Substitutions in a nanobody against an anti-sigma factor antagonist

The target is an anti-sigma factor antagonist from Planctomycetota.

Target sequence: MTTDSLYVTREVGDVTVVSFQQSQILDAMTIERMGTTLKALIEGKANGRFVFDFSHVTYMSSSALGMLIGLQRRILQEQAQLKLCGVRDDIMEVFRITKLDTVFDIYKDIRATTEAFRKNL

Starting nanobody (numbered sequentially, not by an antibody scheme): QVQLVESGGGLVQAGDSLTLSCAASGRTSSLFAMGWFRQHPGKEREFVASIILILDITYYADSVKGRFTISRDDVKNMVYLQMNSLKPEDTAVYYCAATDRFTPGKDPEKYNYWGQGTQVTVSS

Every effect reported here rests on a predicted structure, so both structures and outcomes are computed rather than measured.

Step 1. The starting sequence, our first working design, receives p.Ile52Asn in CDR2 and p.Lys110Tyr in CDR3. Ile52 rests against target Leu76, and Lys110 hydrogen-bonds to the backbone of target Asn120. The variant shows poorer predicted binding and is dropped. It has no reliable pose. A polar amide may be a poor partner for leucine, though either substitution could be responsible.

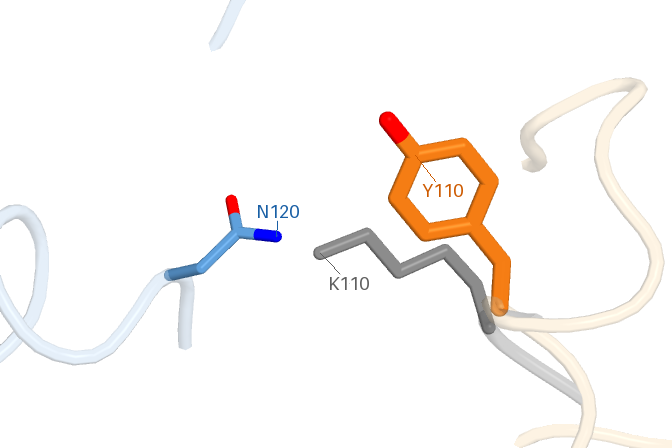
The p.Lys110Tyr substitution near target Asn120, overlaid on the earlier pose, with the old side chain gray, the new one orange and target residues blue. Here and below, any dashes link polar atoms that lie close in one sampled model; only those that persist from model to model count as bonds in the text.

Step 2. This step combines p.Leu55Val in CDR2 with p.Thr103Ser and p.Pro104Asn in CDR3. Leu55 contacts target Val103 and makes a backbone hydrogen bond with target Arg73, while Thr103 grazes target Gln81 and Pro104 lies against target Gln79. Affinity is estimated to be lower than that of the working design, which stays. The variant cannot be placed with confidence. Shorter side chains and the loss of proline's rigidity might loosen both loops.

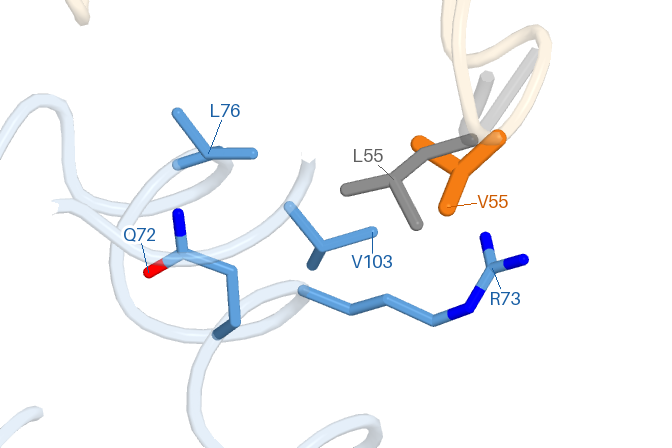
The p.Leu55Val substitution overlaid on the earlier pose, with target Gln72, Arg73, Leu76 and Val103.

Step 3. Next come p.Leu55Ile, at the contact with target Arg73 and Val103, and p.Phe102Leu in CDR3. Binder Phe102 lies along target Thr102, Val103, Phe104 and Asp105. Here's what the pair does in the prediction: it lowers affinity, so neither is kept. No convincing pose emerges. Both substitutions remain hydrophobic, which suggests that shape matters at one or both sites.

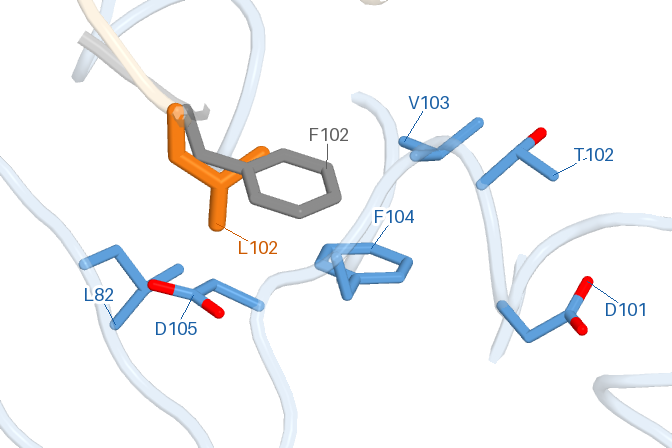
The p.Phe102Leu substitution overlaid on the earlier pose, with target Leu82 and Asp101 through Asp105.

Step 4. The substitutions are p.Ile57Tyr in CDR2 and p.Lys110Ser. Ile57 sits against the target helix at Arg73 and Leu76, and Lys110 reaches target Asn120. The variant is modelled to bind about as tightly as the working design, which is retained. The pose is different, however, with Tyr57 on target Ile97 and Ser110 on target Tyr59. The tie therefore doesn't show that the original site accepts these side chains.

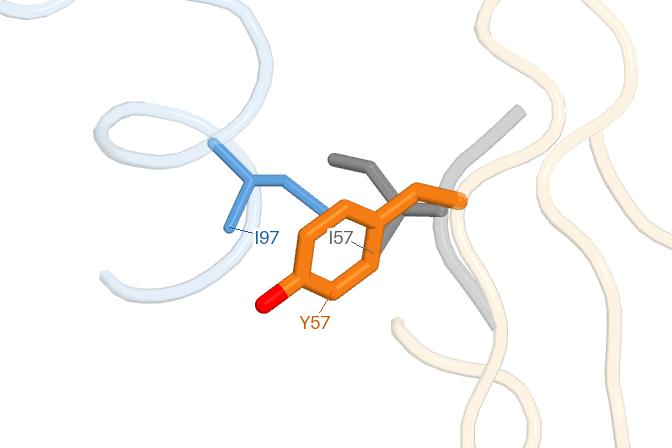
The p.Ile57Tyr substitution beside target Ile97, with the old binder overlaid on the new pose.

Step 5. On its own, p.Ile57Val removes one methyl group from the residue touching target Arg73 and Leu76. The variant shows better predicted binding and becomes the working design. Val57 keeps both partners, so the contacts alone don't explain the gain. Perhaps the shorter side chain, still branched at its beta carbon, lets CDR2 settle more comfortably against the helix.

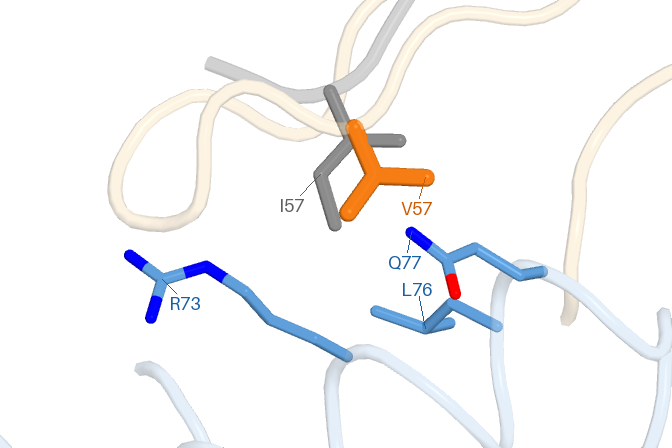
The p.Ile57Val substitution with target Arg73, Leu76 and Gln77.

Step 6. Here p.Val57His is paired with p.Arg101Thr in CDR3. Val57 leans on target Arg73 and Leu76, whereas Arg101 only brushes target Asn120 and Leu121. The variant's affinity is estimated to be far below that of the working design, and it is discarded. Its placement is uncertain. Position 57 is the likelier cause because it makes the firmer contact, but this pair cannot establish that.

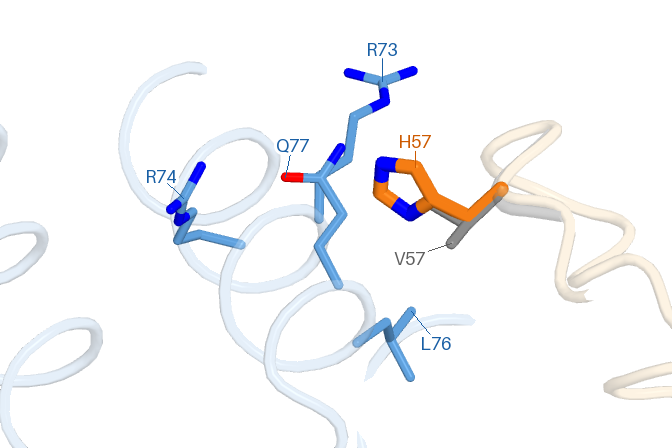
The p.Val57His substitution overlaid on the earlier pose, with target Arg73, Arg74, Leu76 and Gln77.

Step 7. Now p.Val57His is tested alone, at the same contact with target Arg73 and Leu76. The computed effect is a sharp drop in affinity, so Val57 stays. Again there is no dependable pose, and histidine is enough to cause a large loss with Arg101 intact. Its polar ring probably fits badly against leucine and the aliphatic stem of arginine.

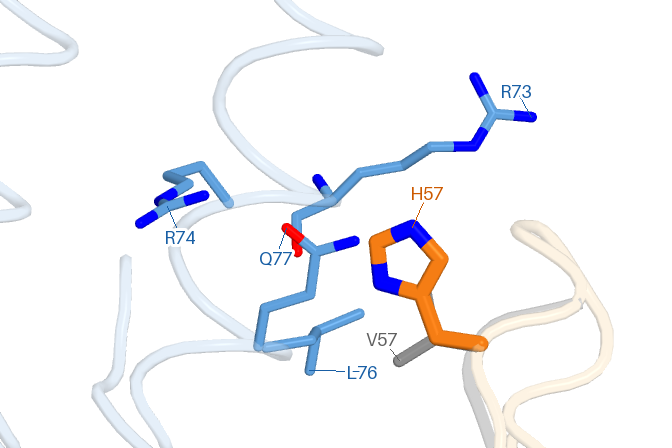
The single p.Val57His substitution overlaid on the earlier pose, near target Arg73, Arg74, Leu76 and Gln77.

Step 8. With p.Val57Leu, the side chain facing target Arg73 and Leu76 grows by one carbon and branches farther out. The variant is predicted to bind much less tightly than the working design and is set aside. It lacks a trustworthy pose. Isoleucine is the same size and does dock here, so this site seems to prefer beta branching as well as hydrophobicity.

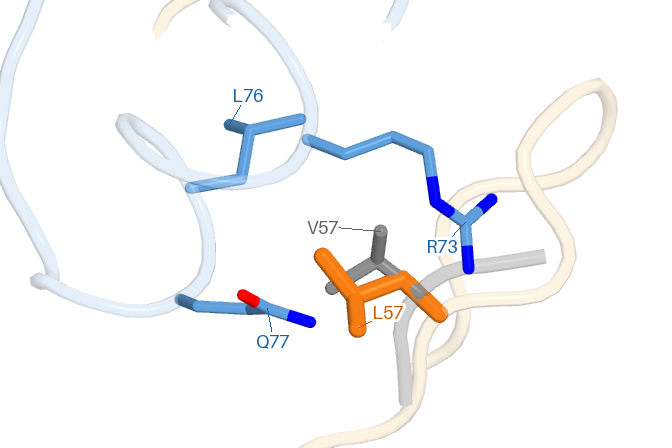
The p.Val57Leu substitution with target Arg73, Leu76 and Gln77.

Step 9. This variant carries p.Ser29Phe in CDR1, p.Leu55Val and p.Phe102Leu. Ser29 skims target Thr102, Leu55 contacts target Gln72, Arg73 and Val103, and Phe102 covers target residues 102 to 105. Predicted binding is essentially unchanged, and the working design stands. The nanobody docks differently, with Val55 on target Thr98 and Leu100, Leu102 on target Tyr59 and Val94, and Phe29 without a lasting partner. As in step 4, a similar result hides a different interface.

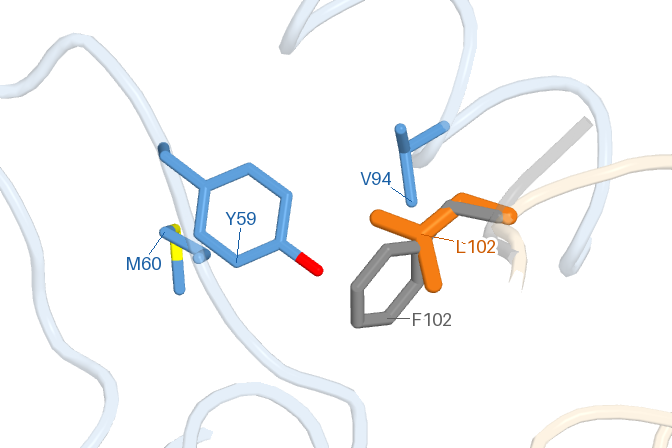
The p.Phe102Leu substitution near target Tyr59, Met60 and Val94, with the old binder overlaid on the new pose.

Step 10. Here p.Ile54Tyr in CDR2 joins p.Phe102Leu and p.Pro104Arg. Ile54 touches target Val103, Phe102 spans target residues 102 to 105, and Pro104 lightly meets target Gln81. Estimated affinity is much lower than that of the working design, so all three are dropped. No pose is well supported. Added bulk at 54 or 104 could contribute, as could losing the ring at 102.

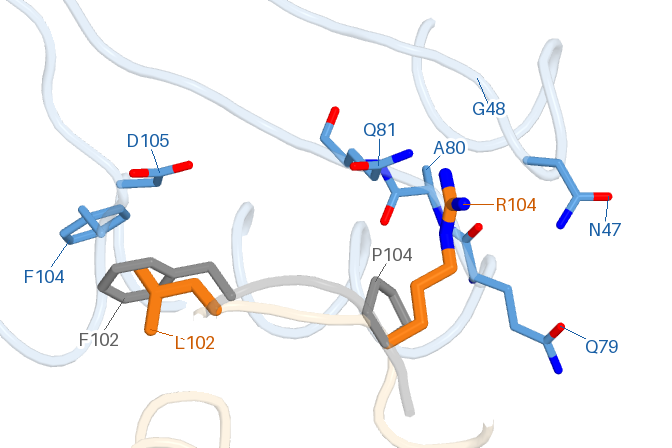
The p.Phe102Leu and p.Pro104Arg substitutions overlaid on the earlier pose, near target Gln79, Ala80, Gln81, Phe104 and Asp105.

Step 11. The pair is p.Tyr59Trp in CDR2 and p.Lys110Leu. Binder Tyr59 rests on target Leu76 and hydrogen-bonds to its backbone, while Lys110 now makes only glancing contact with target Asn120. Together the substitutions lower predicted affinity, and neither carries forward. The docking is uncertain. Tryptophan is larger and lacks tyrosine's hydroxyl, which may disrupt that hydrogen bond, although its effect isn't isolated.

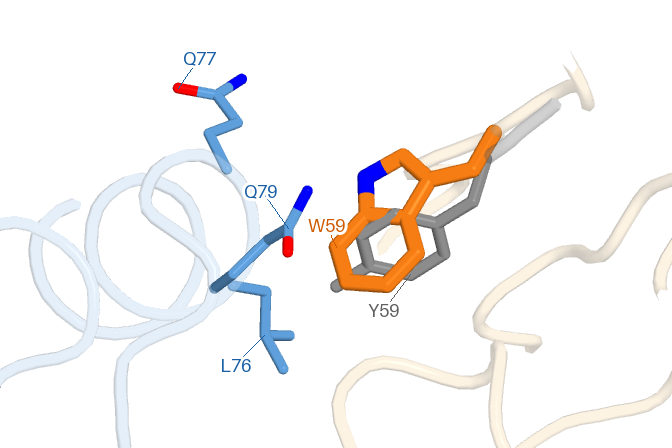
The p.Tyr59Trp substitution with target Leu76, Gln77 and Gln79.

Step 12. The single substitution p.Phe102Tyr adds a hydroxyl to the ring lying along target Thr102, Val103, Phe104 and Asp105. The complex is expected to be far weaker than with the working design, so phenylalanine stays. The variant finds no reliable placement. The likely reason is that the ring's tip sits snugly, with no room or hydrogen-bond partner for a hydroxyl.

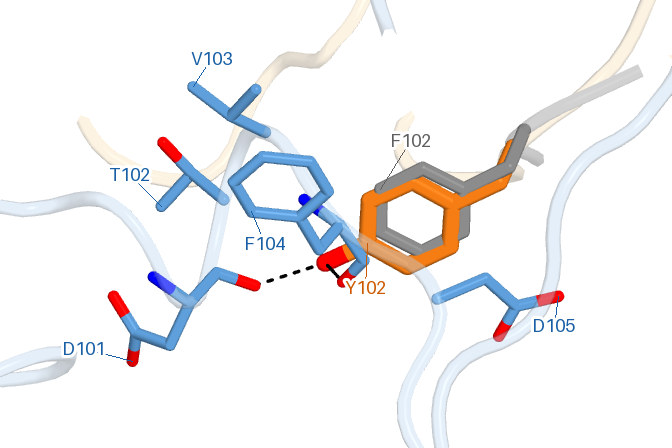
The p.Phe102Tyr substitution with target Asp101, Thr102, Val103, Phe104 and Asp105.

Step 13. This step brings p.Ile52Tyr together with p.Lys106Ser in CDR3. Ile52 contacts target Leu76, and Lys106 just reaches target Gln79. The variant shows better predicted binding and takes over as the working design. Tyr52 keeps the Leu76 contact and hydrogen-bonds to Gln79, which Ser106 also engages through backbone and side-chain hydrogen bonds. Binder Ile54 shifts from target Val103 to Thr102, Val57 gains target Gln77, and binder Tyr59 trades its hydrogen bond to Leu76 for packing against Gln79. Satisfying the glutamine's polar groups probably helps, but the credit belongs to the pair.

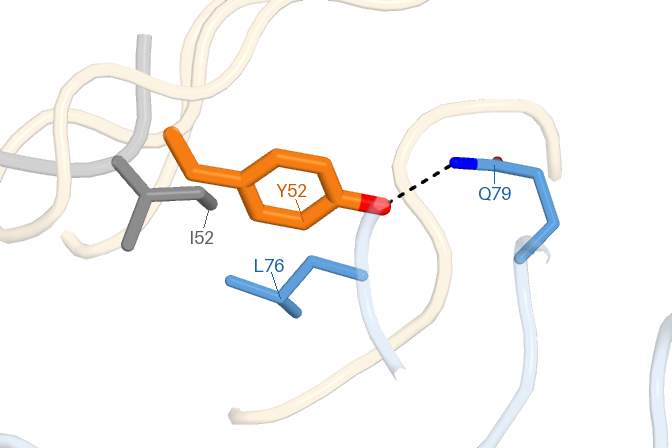
The p.Ile52Tyr substitution with target Leu76 and Gln79.

Step 14. The substitutions are p.Leu55Met, p.Phe102Glu and p.Ser106Phe. Leu55 nestles among target Gln72, Arg73, Leu76 and Val103, Phe102 covers target residues 102 to 105, and Ser106 hydrogen-bonds to target Gln79. Affinity is estimated to fall far below that of the working design, which is kept. No credible pose remains. Glutamate puts a negative charge near target Asp105 and phenylalanine removes serine's hydroxyl, so there are several plausible causes.

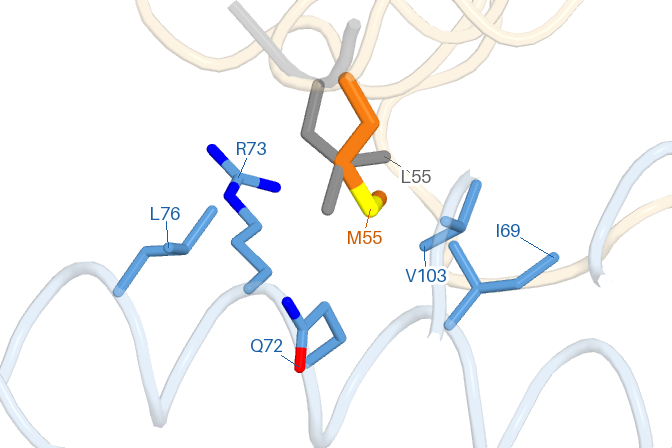
The p.Leu55Met substitution with target Ile69, Gln72, Arg73, Leu76 and Val103.

Step 15. In CDR1, p.Phe32Arg replaces a ring that lies against target Leu76. Here's what it does in the model: it raises affinity greatly, giving a new working design. Arg32 hydrogen-bonds to the backbone of target Thr102. Binder Thr103 now packs against target Gln81 and Lys110 hydrogen-bonds to it, while Leu55 leaves target Val103 and Pro104 leaves target Gln79 and Gln81. Arginine's long hydrogen-bond-donating side chain plausibly suits an exposed carbonyl near the end of a helix, though the wider rearrangement may matter too.

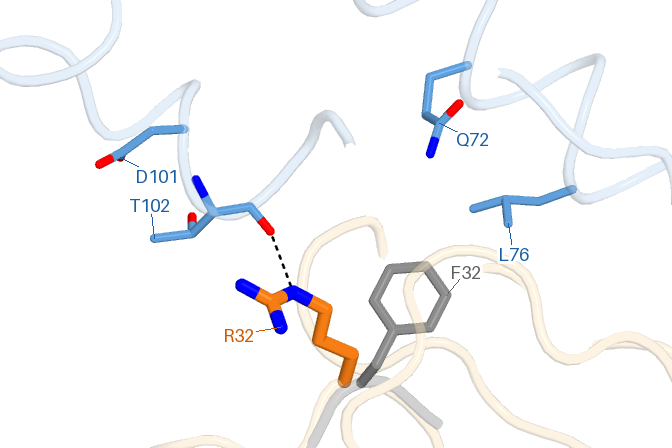
The p.Phe32Arg substitution with target Gln72, Leu76, Asp101 and Thr102.

Step 16. In CDR3, p.Gly105Phe puts a ring where glycine makes only slight contact with target Gln79. The variant is predicted to bind less tightly than the working design, so glycine stays. Phe105 reaches target Leu76, but Tyr52 and Lys110 lose their hydrogen bonds to target Gln79 and Gln81, and binder Phe102 loses target Thr102. The ring seems to gain one contact by displacing its neighbours, and the loop may also need glycine's flexibility.

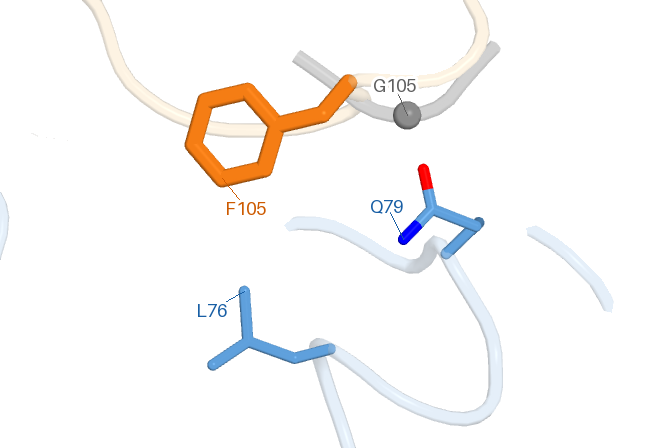
The p.Gly105Phe substitution with target Leu76 and Gln79.

Step 17. This step combines p.Ile54Ser, p.Pro104Phe and p.Lys110Trp. Ile54 touches target Thr102, Pro104 has no persistent partner, and Lys110 hydrogen-bonds to target Gln81 while resting on target Asn120. The variant shows better predicted binding and becomes the working design. Ser54 hydrogen-bonds to the backbone of target Thr102 and touches target Val103, binder Phe104 packs against target Leu76, and Trp110 lies on Gln81. Tyr52 exchanges its hydrogen bond to target Gln79 for bonds to Gln72 and the Val103 backbone. Arg32 loses its hydrogen bond, and Leu55 gives up Leu76 while regaining Val103. New polar pairing and aromatic packing may both help, but no substitution can be credited individually.

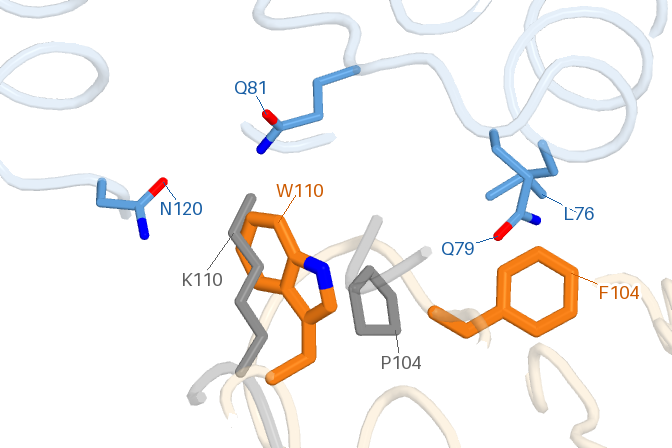
The p.Lys110Trp and p.Pro104Phe substitutions with target Leu76, Gln79, Gln81 and Asn120.

The best design overall is the one from step 17, with a confidently modelled interface and far better predicted binding than the start. It carries p.Phe32Arg, p.Ile52Tyr, p.Ile54Ser, p.Ile57Val, p.Pro104Phe, p.Lys106Ser and p.Lys110Trp.

Final sequence: QVQLVESGGGLVQAGDSLTLSCAASGRTSSLRAMGWFRQHPGKEREFVASIYLSLDVTYYADSVKGRFTISRDDVKNMVYLQMNSLKPEDTAVYYCAATDRFTFGSDPEWYNYWGQGTQVTVSS

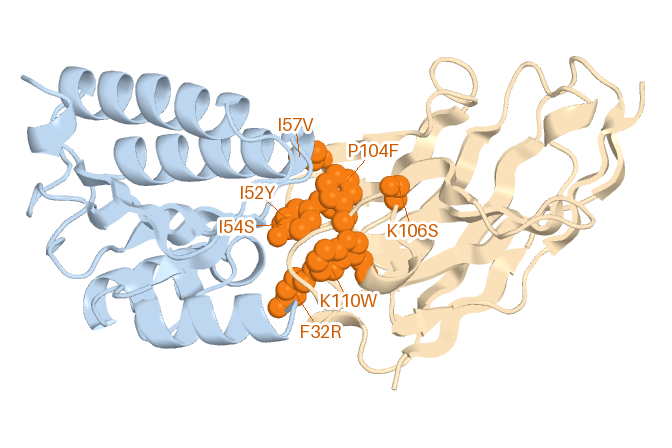
The final complex, with the target pale blue, the binder pale orange and the side chains that differ from the start shown as orange spheres.

So what does this target want? The predictions favor hydrophobic cover for its helix at Gln72, Arg73 and Leu76, supplied by binder Tyr52, Leu55, a small beta-branched Val57 and Phe104. Along target residues 102 to 105, they favor an unsubstituted phenyl ring at binder position 102, with Tyr52 and Ser54 offering hydroxyls to the target backbone. Arginine is strongly favored over phenylalanine at binder position 32, although it ends up packing against target Thr102 without its earlier hydrogen bond. At the edge, binder Tyr59 meets target Gln79, Thr103 and Trp110 meet target Gln81, and Arg101 hydrogen-bonds to the backbone of target Asn120. Support for binder positions 52, 54, 104, 106 and 110 comes only from combinations, and Ser106 is not among the main final contacts.

On the binder, the predictions argue against histidine or leucine at 57, tyrosine at 102 and phenylalanine at 105. They also favor leaving Leu55 and Phe102 alone, since every variant that replaces either one loses its reliable pose or docks differently.